# Designing a minibinder for a Methylomonas cysteine methyltransferase

The target is a cysteine methyltransferase from an unclassified Methylomonas.

Target sequence: MTLFIDWQTLAHGPKTTIAVPVFDAGLHLVLRNDVITDASWCVSPPAAMNCPIHGIADQVAHYFAAPDRVDLHLKLLRQGSDYARSVWQQLLLIPAGTTLTYAELATKLGSGPRAVARACRDNPYAGLIPCHRVVAKTGVGGFMGQRSGPFVALKQRILVFESTQHSIAS

Starting binder sequence: DELKNNKPVYLYTLYKKKDGSYGYILIPIKSLPKKLRKMAKKVFKNPGSKKYKKKFAKAIIKYLRKQGYDLSKVKRMVLIPQ

Structure prediction before any mutation:
Amino acid sequence: MTLFIDWQTLAHGPKTTIAVPVFDAGLHLVLRNDVITDASWCVSPPAAMNCPIHGIADQVAHYFAAPDRVDLHLKLLRQGSDYARSVWQQLLLIPAGTTLTYAELATKLGSGPRAVARACRDNPYAGLIPCHRVVAKTGVGGFMGQRSGPFVALKQRILVFESTQHSIAS
Amino acid sequence: DELKNNKPVYLYTLYKKKDGSYGYILIPIKSLPKKLRKMAKKVFKNPGSKKYKKKFAKAIIKYLRKQGYDLSKVKRMVLIPQ
């Protein structure tokens, strides 16, 4: 599955928010017209969802769920420093079902693990830019600015979902 | 990797409907019949067993069709831990 990002220098128009169901959670997208300016996880209660959706929400839901090769084309607002964007570009290269440690990612960038971790924490496009695929040596590490609790548990579940280990059919 | 003490809690299914759209189902494992719950646990404890995965997939798809889901083609099925 390939995400194609058309980086925008500006985002115009009224702000809208959509919630995209992704397995047992939600991904909240903030848009101005067709330009995404923020994406963040929401820890949703479990529910059976049989809800056909269309447009950007359907495309994003399919991107997270589908084992088929599906190209996803999105317009995202260009944000962050040159360094942060270089880290986020490396995150986009990490395949679903794989992970890097913060140290491994830092080595790829010729950088330090603390600076990489800060750039991962400051990622404005959670899920779309897969900062959840970067982990500590001793565990999943933090997620959504937290070192423990529901978001860290969510990170673990996202990684299990992306892994073939517990895939039953594809 | 940090799933040593986890158990399967949900079954996630992505499927393609007859009209070509996608459906998404998230089912609590506890809501399944006892036979299917036992199979899910066995598959979860043996993630390398293609045999257990295949057997469970067949049984759960049959169950979901009996529940009235329009499952023209299952695209992805994943056991999700706590």

All structures and outcomes here are computed predictions, untested by experiment.

## The binder's strands

How does a design with Tyr10Ile, Tyr12Leu and Tyr22Asn, in the first two strands, compare with the starting binder, which has no reliable placement on the target? Its predicted affinity falls short. It has no reliable placement either, so contacts cannot say why, and the start remains the parent sequence.

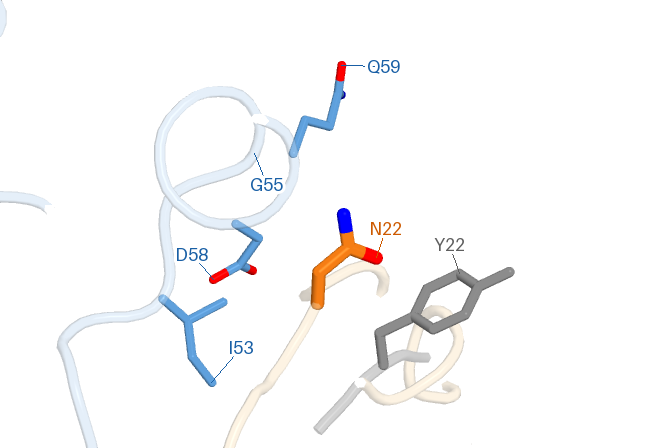
Tyr22Asn near target Ile53 and Asp58, with the old binder overlaid on the new pose (old side chain gray, new orange, target blue). Only one of the repeated predictions is pictured each time, with dashes for its possible hydrogen bonds; the text counts only contacts that most of the models share.

Do Leu26Tyr and Ile27Met in the second strand, with Val78Gln in the third, hurt binding? No, they are predicted to help greatly, and this becomes the parent sequence. Binder Gln78 hydrogen-bonds to the backbone of target Val160, Phe161 and Ser163 and rests against Phe161 and Ser167. Binder Tyr26 grazes target Asp24 and Phe161, while Met27 makes no lasting contact. Glutamine's amide may anchor the binder as valine cannot, though the three changes share the credit.

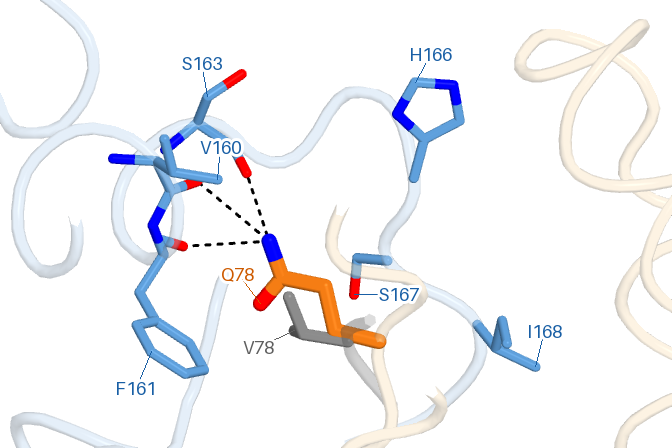
Val78Gln beside target Val160, Phe161, Ser163 and Ser167.

Binder Tyr12 bonds to target Phe23's backbone and touches Phe23 and Phe161, loop residue Pro47 meets target Gln165 and His166, and Phe56 in the third helix meets target Ile168. Would Tyr12Trp, Pro47Asp and Phe56Tyr outcompete the parent sequence? No, the design is predicted to lose badly, with no dependable pose. Larger rings or a loosened loop may spoil the fit.

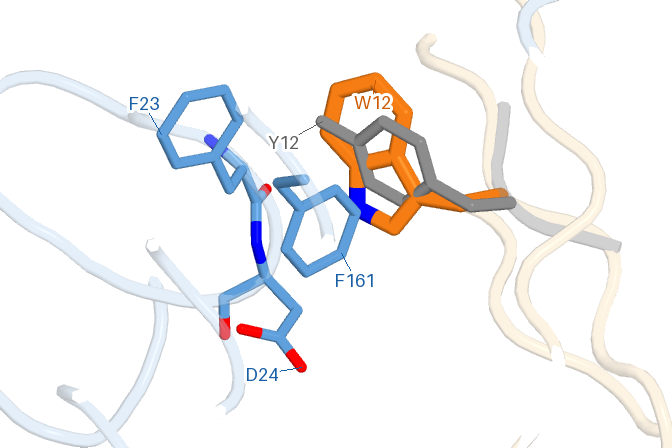
Tyr12Trp overlaid on the earlier pose, near target Phe23 and Phe161.

Binder Tyr22 lies against target Pro21, Met49, Ile53 and Ala61, bonding to Asp58 and Met49. Binder Met77, next to Gln78, pairs backbones with target Ile168 and Ala169. What follows from Tyr22Arg, Met77Arg and Gln78Asn? Predicted binding becomes much weaker, and the placement uncertain. Arginines may suit these greasy surfaces poorly, and asparagine may be too short for glutamine's bonds.

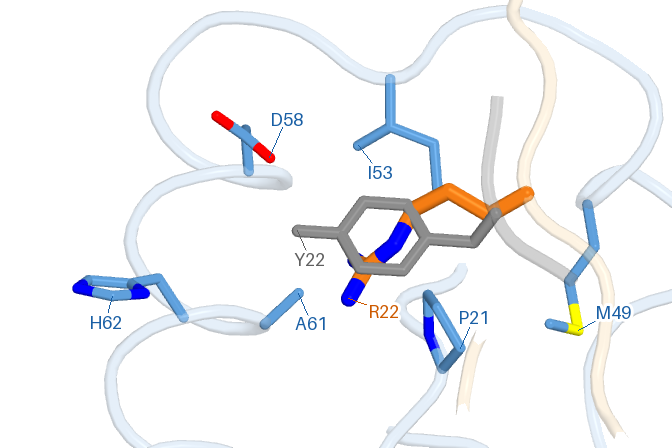
Tyr22Arg overlaid on the earlier pose, among target Pro21, Met49, Ile53 and Asp58.

## The rim and the target's C-terminal tail

Binder Lys17, in the first strand, brushes target Asn50, and Phe44, in the second helix, leans on target His166. How does a design with Lys17Arg and Phe44Trp compare? It falls short of the parent sequence in predicted affinity. The arginine bonds to Asn50 and the tryptophan keeps His166, so the contacts leave the loss unexplained.

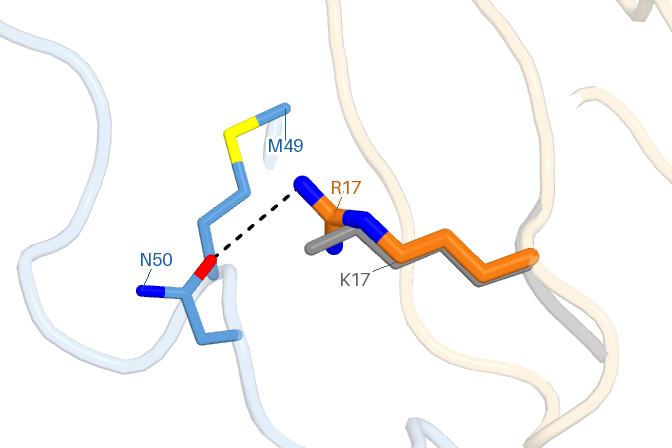
Lys17Arg beside target Met49 and Asn50.

Binder Arg76, in the third strand, touches target Phe23 and Ala65 and bonds to the backbone of Phe64, Ala65 and Phe161, sharing that last partner with binder Gln78. Do Arg76Ala and Gln78Leu hurt? Yes, modelled binding suffers severely. Alanine makes only glancing contacts, while leucine still touches target Phe161 and Ser167 without hydrogen bonds. The binder shifts, losing its Tyr12 bond and the salt bridge from its Lys16 to target Asp58. The removed polar groups probably helped hold it in register.

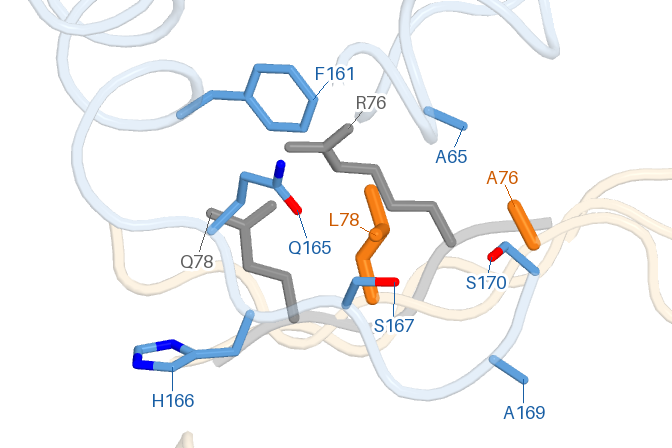
Arg76Ala and Gln78Leu near target Ala65, Phe161 and Ser167.

Binder Lys53, in the third helix, bonds to the backbone of target Gln165 and Ser167, and Lys75, in the third strand, bonds to target His62. Would Lys53Tyr with Lys75Tyr outcompete the parent sequence? No, it is expected to lose heavily. Tyr53 keeps only the Gln165 bond, Tyr75 bonds to target Asp58, and binder Tyr22 loses its backbone pairing with target Met49. Accommodating the rings may pull the binder out of position.

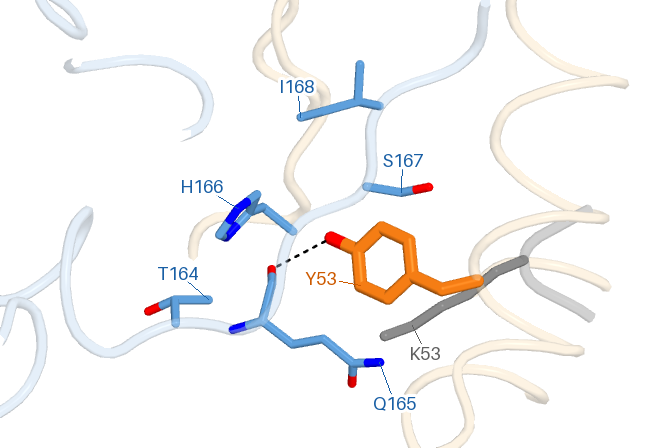
Lys53Tyr beside target Gln165, His166 and Ser167.

What happens when Arg76Lys and Gln78Arg put different hydrogen-bond donors against the target backbone around Ala65 and Phe161? Predicted binding becomes far weaker, with no settled pose. Side-chain length and shape seem to matter as well as polarity.

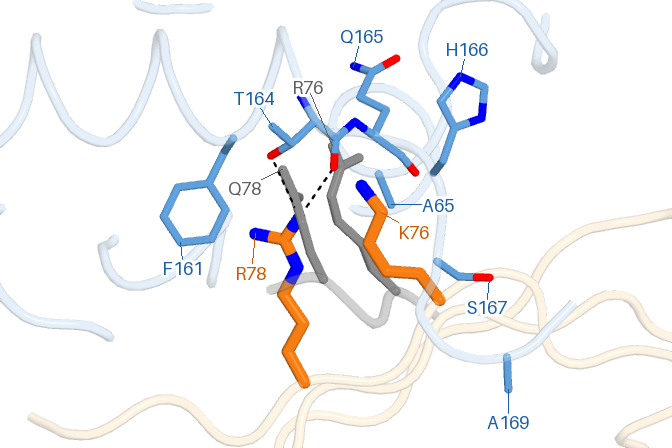
Arg76Lys and Gln78Arg near target Ala65, Phe161 and Ser167.

Binder Ser31, in a loop, and Ile60, in the third helix, make no steady target contact, while Phe44 meets target His166. How does a design with Ser31Lys, Phe44Trp and Ile60Met compare? It outperforms the parent sequence in predicted affinity and replaces it. The contacts are unchanged and offer no explanation. Since Phe44Trp also appeared in a losing design, tryptophan cannot simply take the credit.

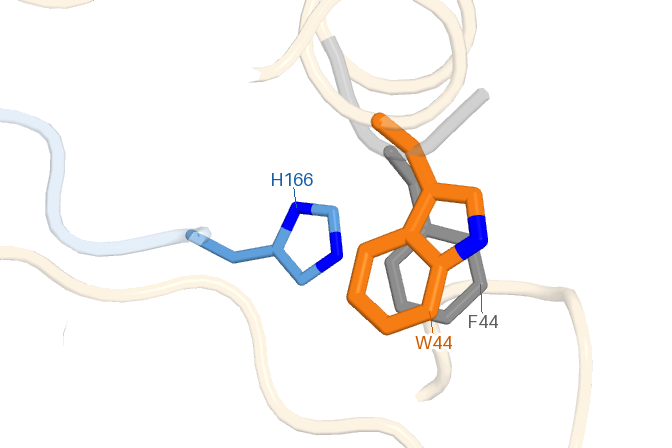
Phe44Trp beside target His166.

## Around target Phe23, Asp24 and Phe161

Binder Tyr12 and Gln78 both bond to target backbone, and Trp44 touches target His166. Do Tyr12Phe, Trp44Phe and Gln78Val hurt? Yes, predicted binding drops sharply, and no clear pose remains. Removing the hydroxyl and amide, and thus their hydrogen bonds, is a likely cause.

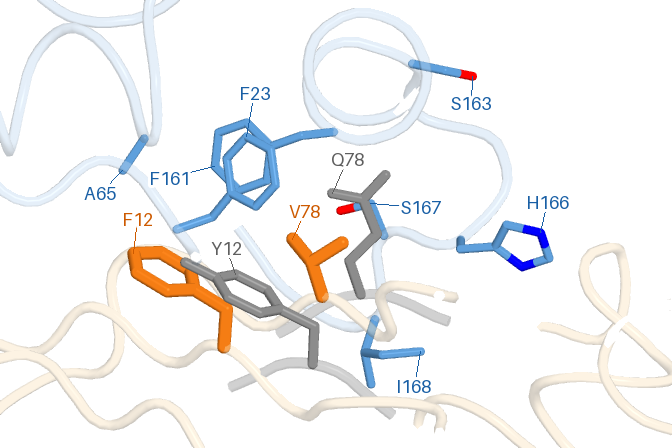
Gln78Val and Tyr12Phe near target Phe23, Phe161 and Ser163.

In the binder's second strand, Gly23 skims target Met49 and Tyr26 skims target Asp24 and Phe161. Would Gly23Asp and Tyr26Leu, with Trp44Phe, outcompete the parent sequence? No, the design is predicted to lose by far, and cannot be placed reliably. Such light contacts explain little, though aspartate may not fit where glycine does.

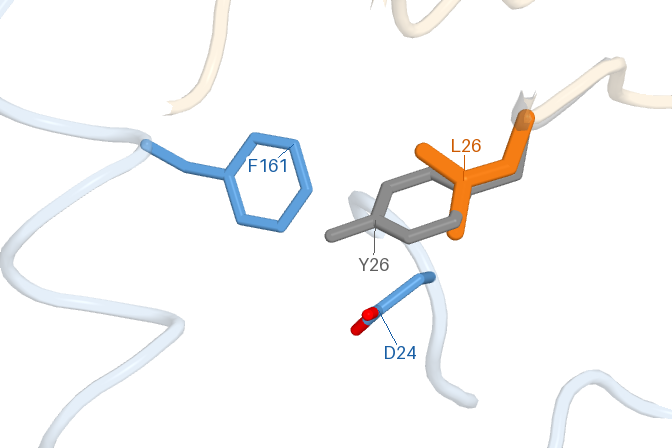
Tyr26Leu overlaid on the earlier pose, near target Asp24 and Phe161.

Binder Ala57, in the third helix, just reaches target Ile168 and Ala169, and loop residue Pro81 rests on target Val160. What do Ala57Val and Pro81Ile do? Computed binding becomes much weaker, without a definite pose. Branched side chains may crowd these spots, and valine is less comfortable in a helix.

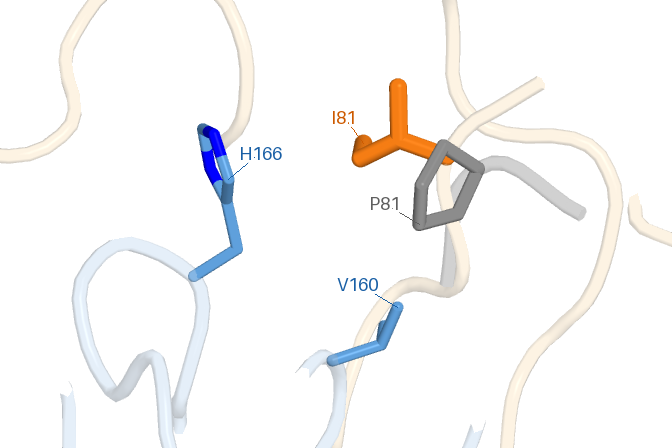
Pro81Ile overlaid on the earlier pose, near target Val160 and His166.

In the binder's first strand, Leu14 lightly touches target Ala65, as Lys17 does target Asn50. How does a design with Leu14Met and Lys17Arg compare? Its predicted affinity is higher, and it becomes the parent sequence. Met14 settles against target Phe23, and Arg17 bonds to target Met49's backbone. Flexible methionine may reach the ring more easily, but neither change is isolated, and Lys17Arg earlier belonged to a losing pair.

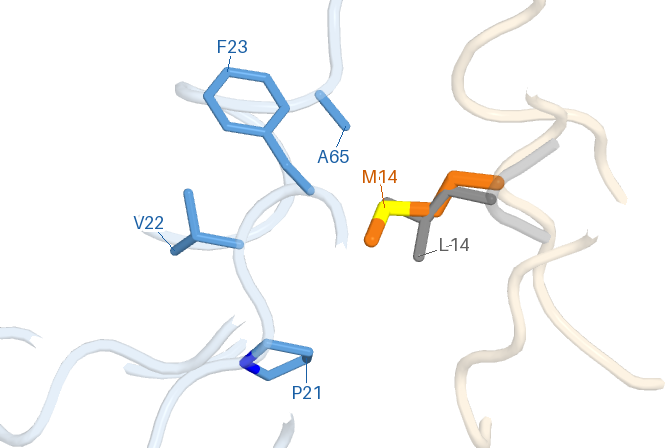
Leu14Met near target Pro21, Phe23 and Ala65.

## The target's Asn50 loop and its tail

Binder Leu11 grazes target Ile168, Ser21 sits against target Asn50 and Cys51, and Lys53 bonds to the target's tail. Do Leu11Arg, Ser21Asp and Lys53Glu hurt? Yes, predicted binding suffers greatly, and the pose becomes uncertain. Among other possible causes, glutamate cannot donate lysine's hydrogen bonds.

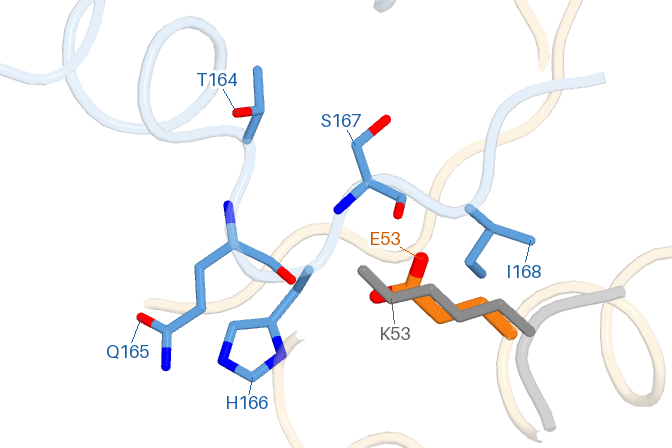
Lys53Glu overlaid on the earlier pose, near target Gln165 and Ser167.

Binder Tyr26 now bonds to target Asp24, while Ser21 and Gln78 keep their partners. Would Ser21Thr, Tyr26Arg and Gln78Lys outcompete the parent sequence? No, a heavy loss is predicted. Thr21 touches more of the target loop, Lys78 bonds to target Val160, Ser163, Gln165 and Ser167, and Arg26 forms a salt bridge with target Asp24. However, Arg26 also nears target Arg157, and binder Arg76 loses its contact with target Phe23 and its bond to Phe64. Repulsion and that disturbance may outweigh the gains.

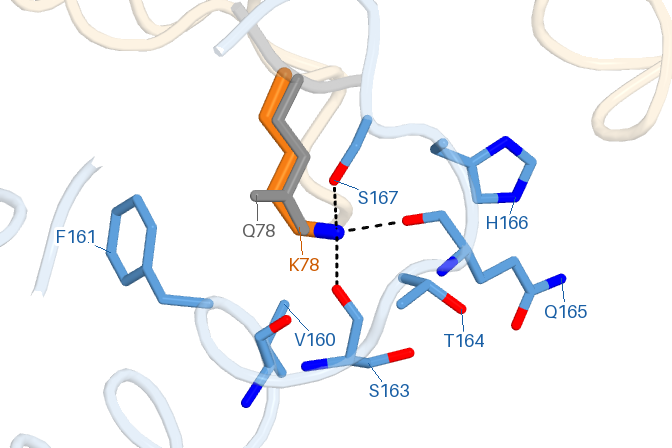
Gln78Lys among target Val160, Ser163, Gln165 and Ser167.

Binder Leu79, in the third strand, pairs backbones with target His166 and lies against Ile168. What consequence does Leu79Glu have, together with Ser21Arg beside target Asn50 and Cys51? Modelled binding becomes far weaker, with no trustworthy placement. Glutamate probably suits isoleucine poorly, and arginine may crowd the loop.

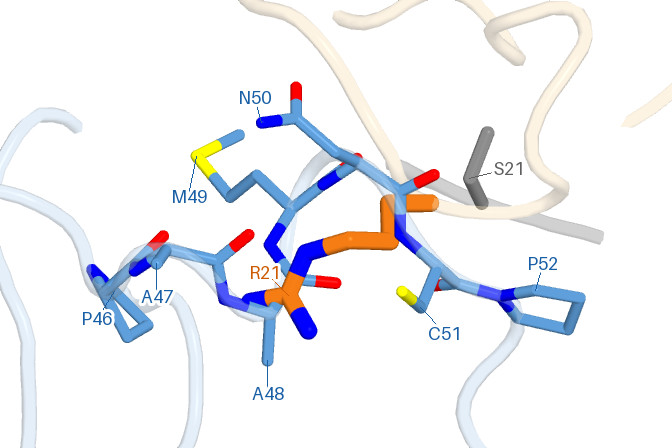
Ser21Arg overlaid on the earlier pose, near target Asn50 and Cys51.

Do Ser21Leu, Tyr26Phe and Arg76Met hurt, at positions facing target Asn50, Asp24 and Ala65 respectively? Yes, predicted binding falls steeply, and no pose is convincing. Phenylalanine and methionine preserve much of the old shapes, which suggests that the missing hydrogen bonds matter, although leucine's bulk could contribute.

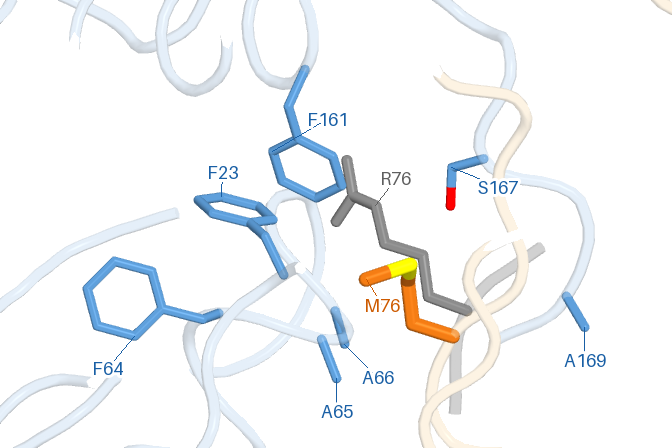
Arg76Met near target Phe23, Phe64, Ala65 and Phe161.

Binder Trp44 touches target His166, and Lys53 lies along target Ser167 and Ile168 while bonding to the tail's backbone. Would Trp44His with Lys53Trp outcompete the parent sequence? No, it is expected to trail far behind, with its placement unresolved. A rigid ring probably cannot copy lysine's reach, and histidine offers less packing surface.

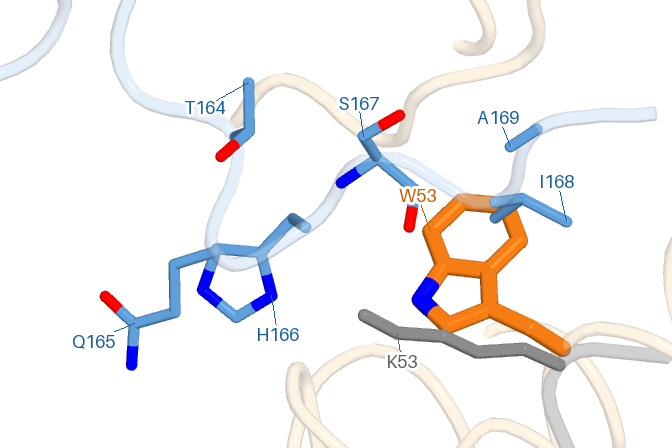
Lys53Trp overlaid on the earlier pose, near target Gln165, Ser167 and Ile168.

## The whole interface

The best design carries Leu14Met, Lys17Arg, Leu26Tyr, Ile27Met, Ser31Lys, Phe44Trp, Ile60Met and Val78Gln. It has a confidently modelled interface and is predicted to bind far better than the start.

Final binder sequence: DELKNNKPVYLYTMYKRKDGSYGYIYMPIKKLPKKLRKMAKKVWKNPGSKKYKKKFAKAMIKYLRKQGYDLSKVKRMQLIPQ

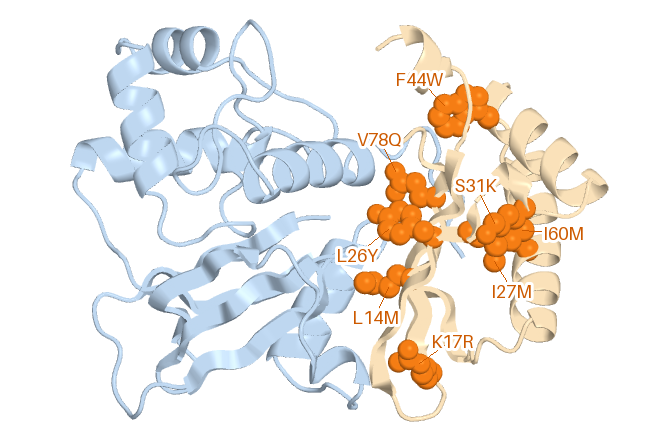
The final complex, with the target pale blue, the binder pale orange and the changed side chains as orange spheres.

The predictions favor a binder that hydrogen-bonds to exposed target backbone through Tyr12, Lys53, Arg76 and Gln78. They also favor nonpolar side chains against target Ile168, supplied by binder Phe56, Met77 and Leu79, the latter two pairing backbones with the tail. Elsewhere on the binder's strands, Tyr22 and Tyr26 combine packing with bonds to target Asp58 and Asp24, Met14 covers target Phe23, and small Ser21 fits beside target Cys51.

Because the changes came in groups, each preference is an inference. With that caution, the predictions argue against removing or reshaping the backbone-bonding side chains, putting charges against greasy patches, and adding bulk at binder positions 21, 53 or 57.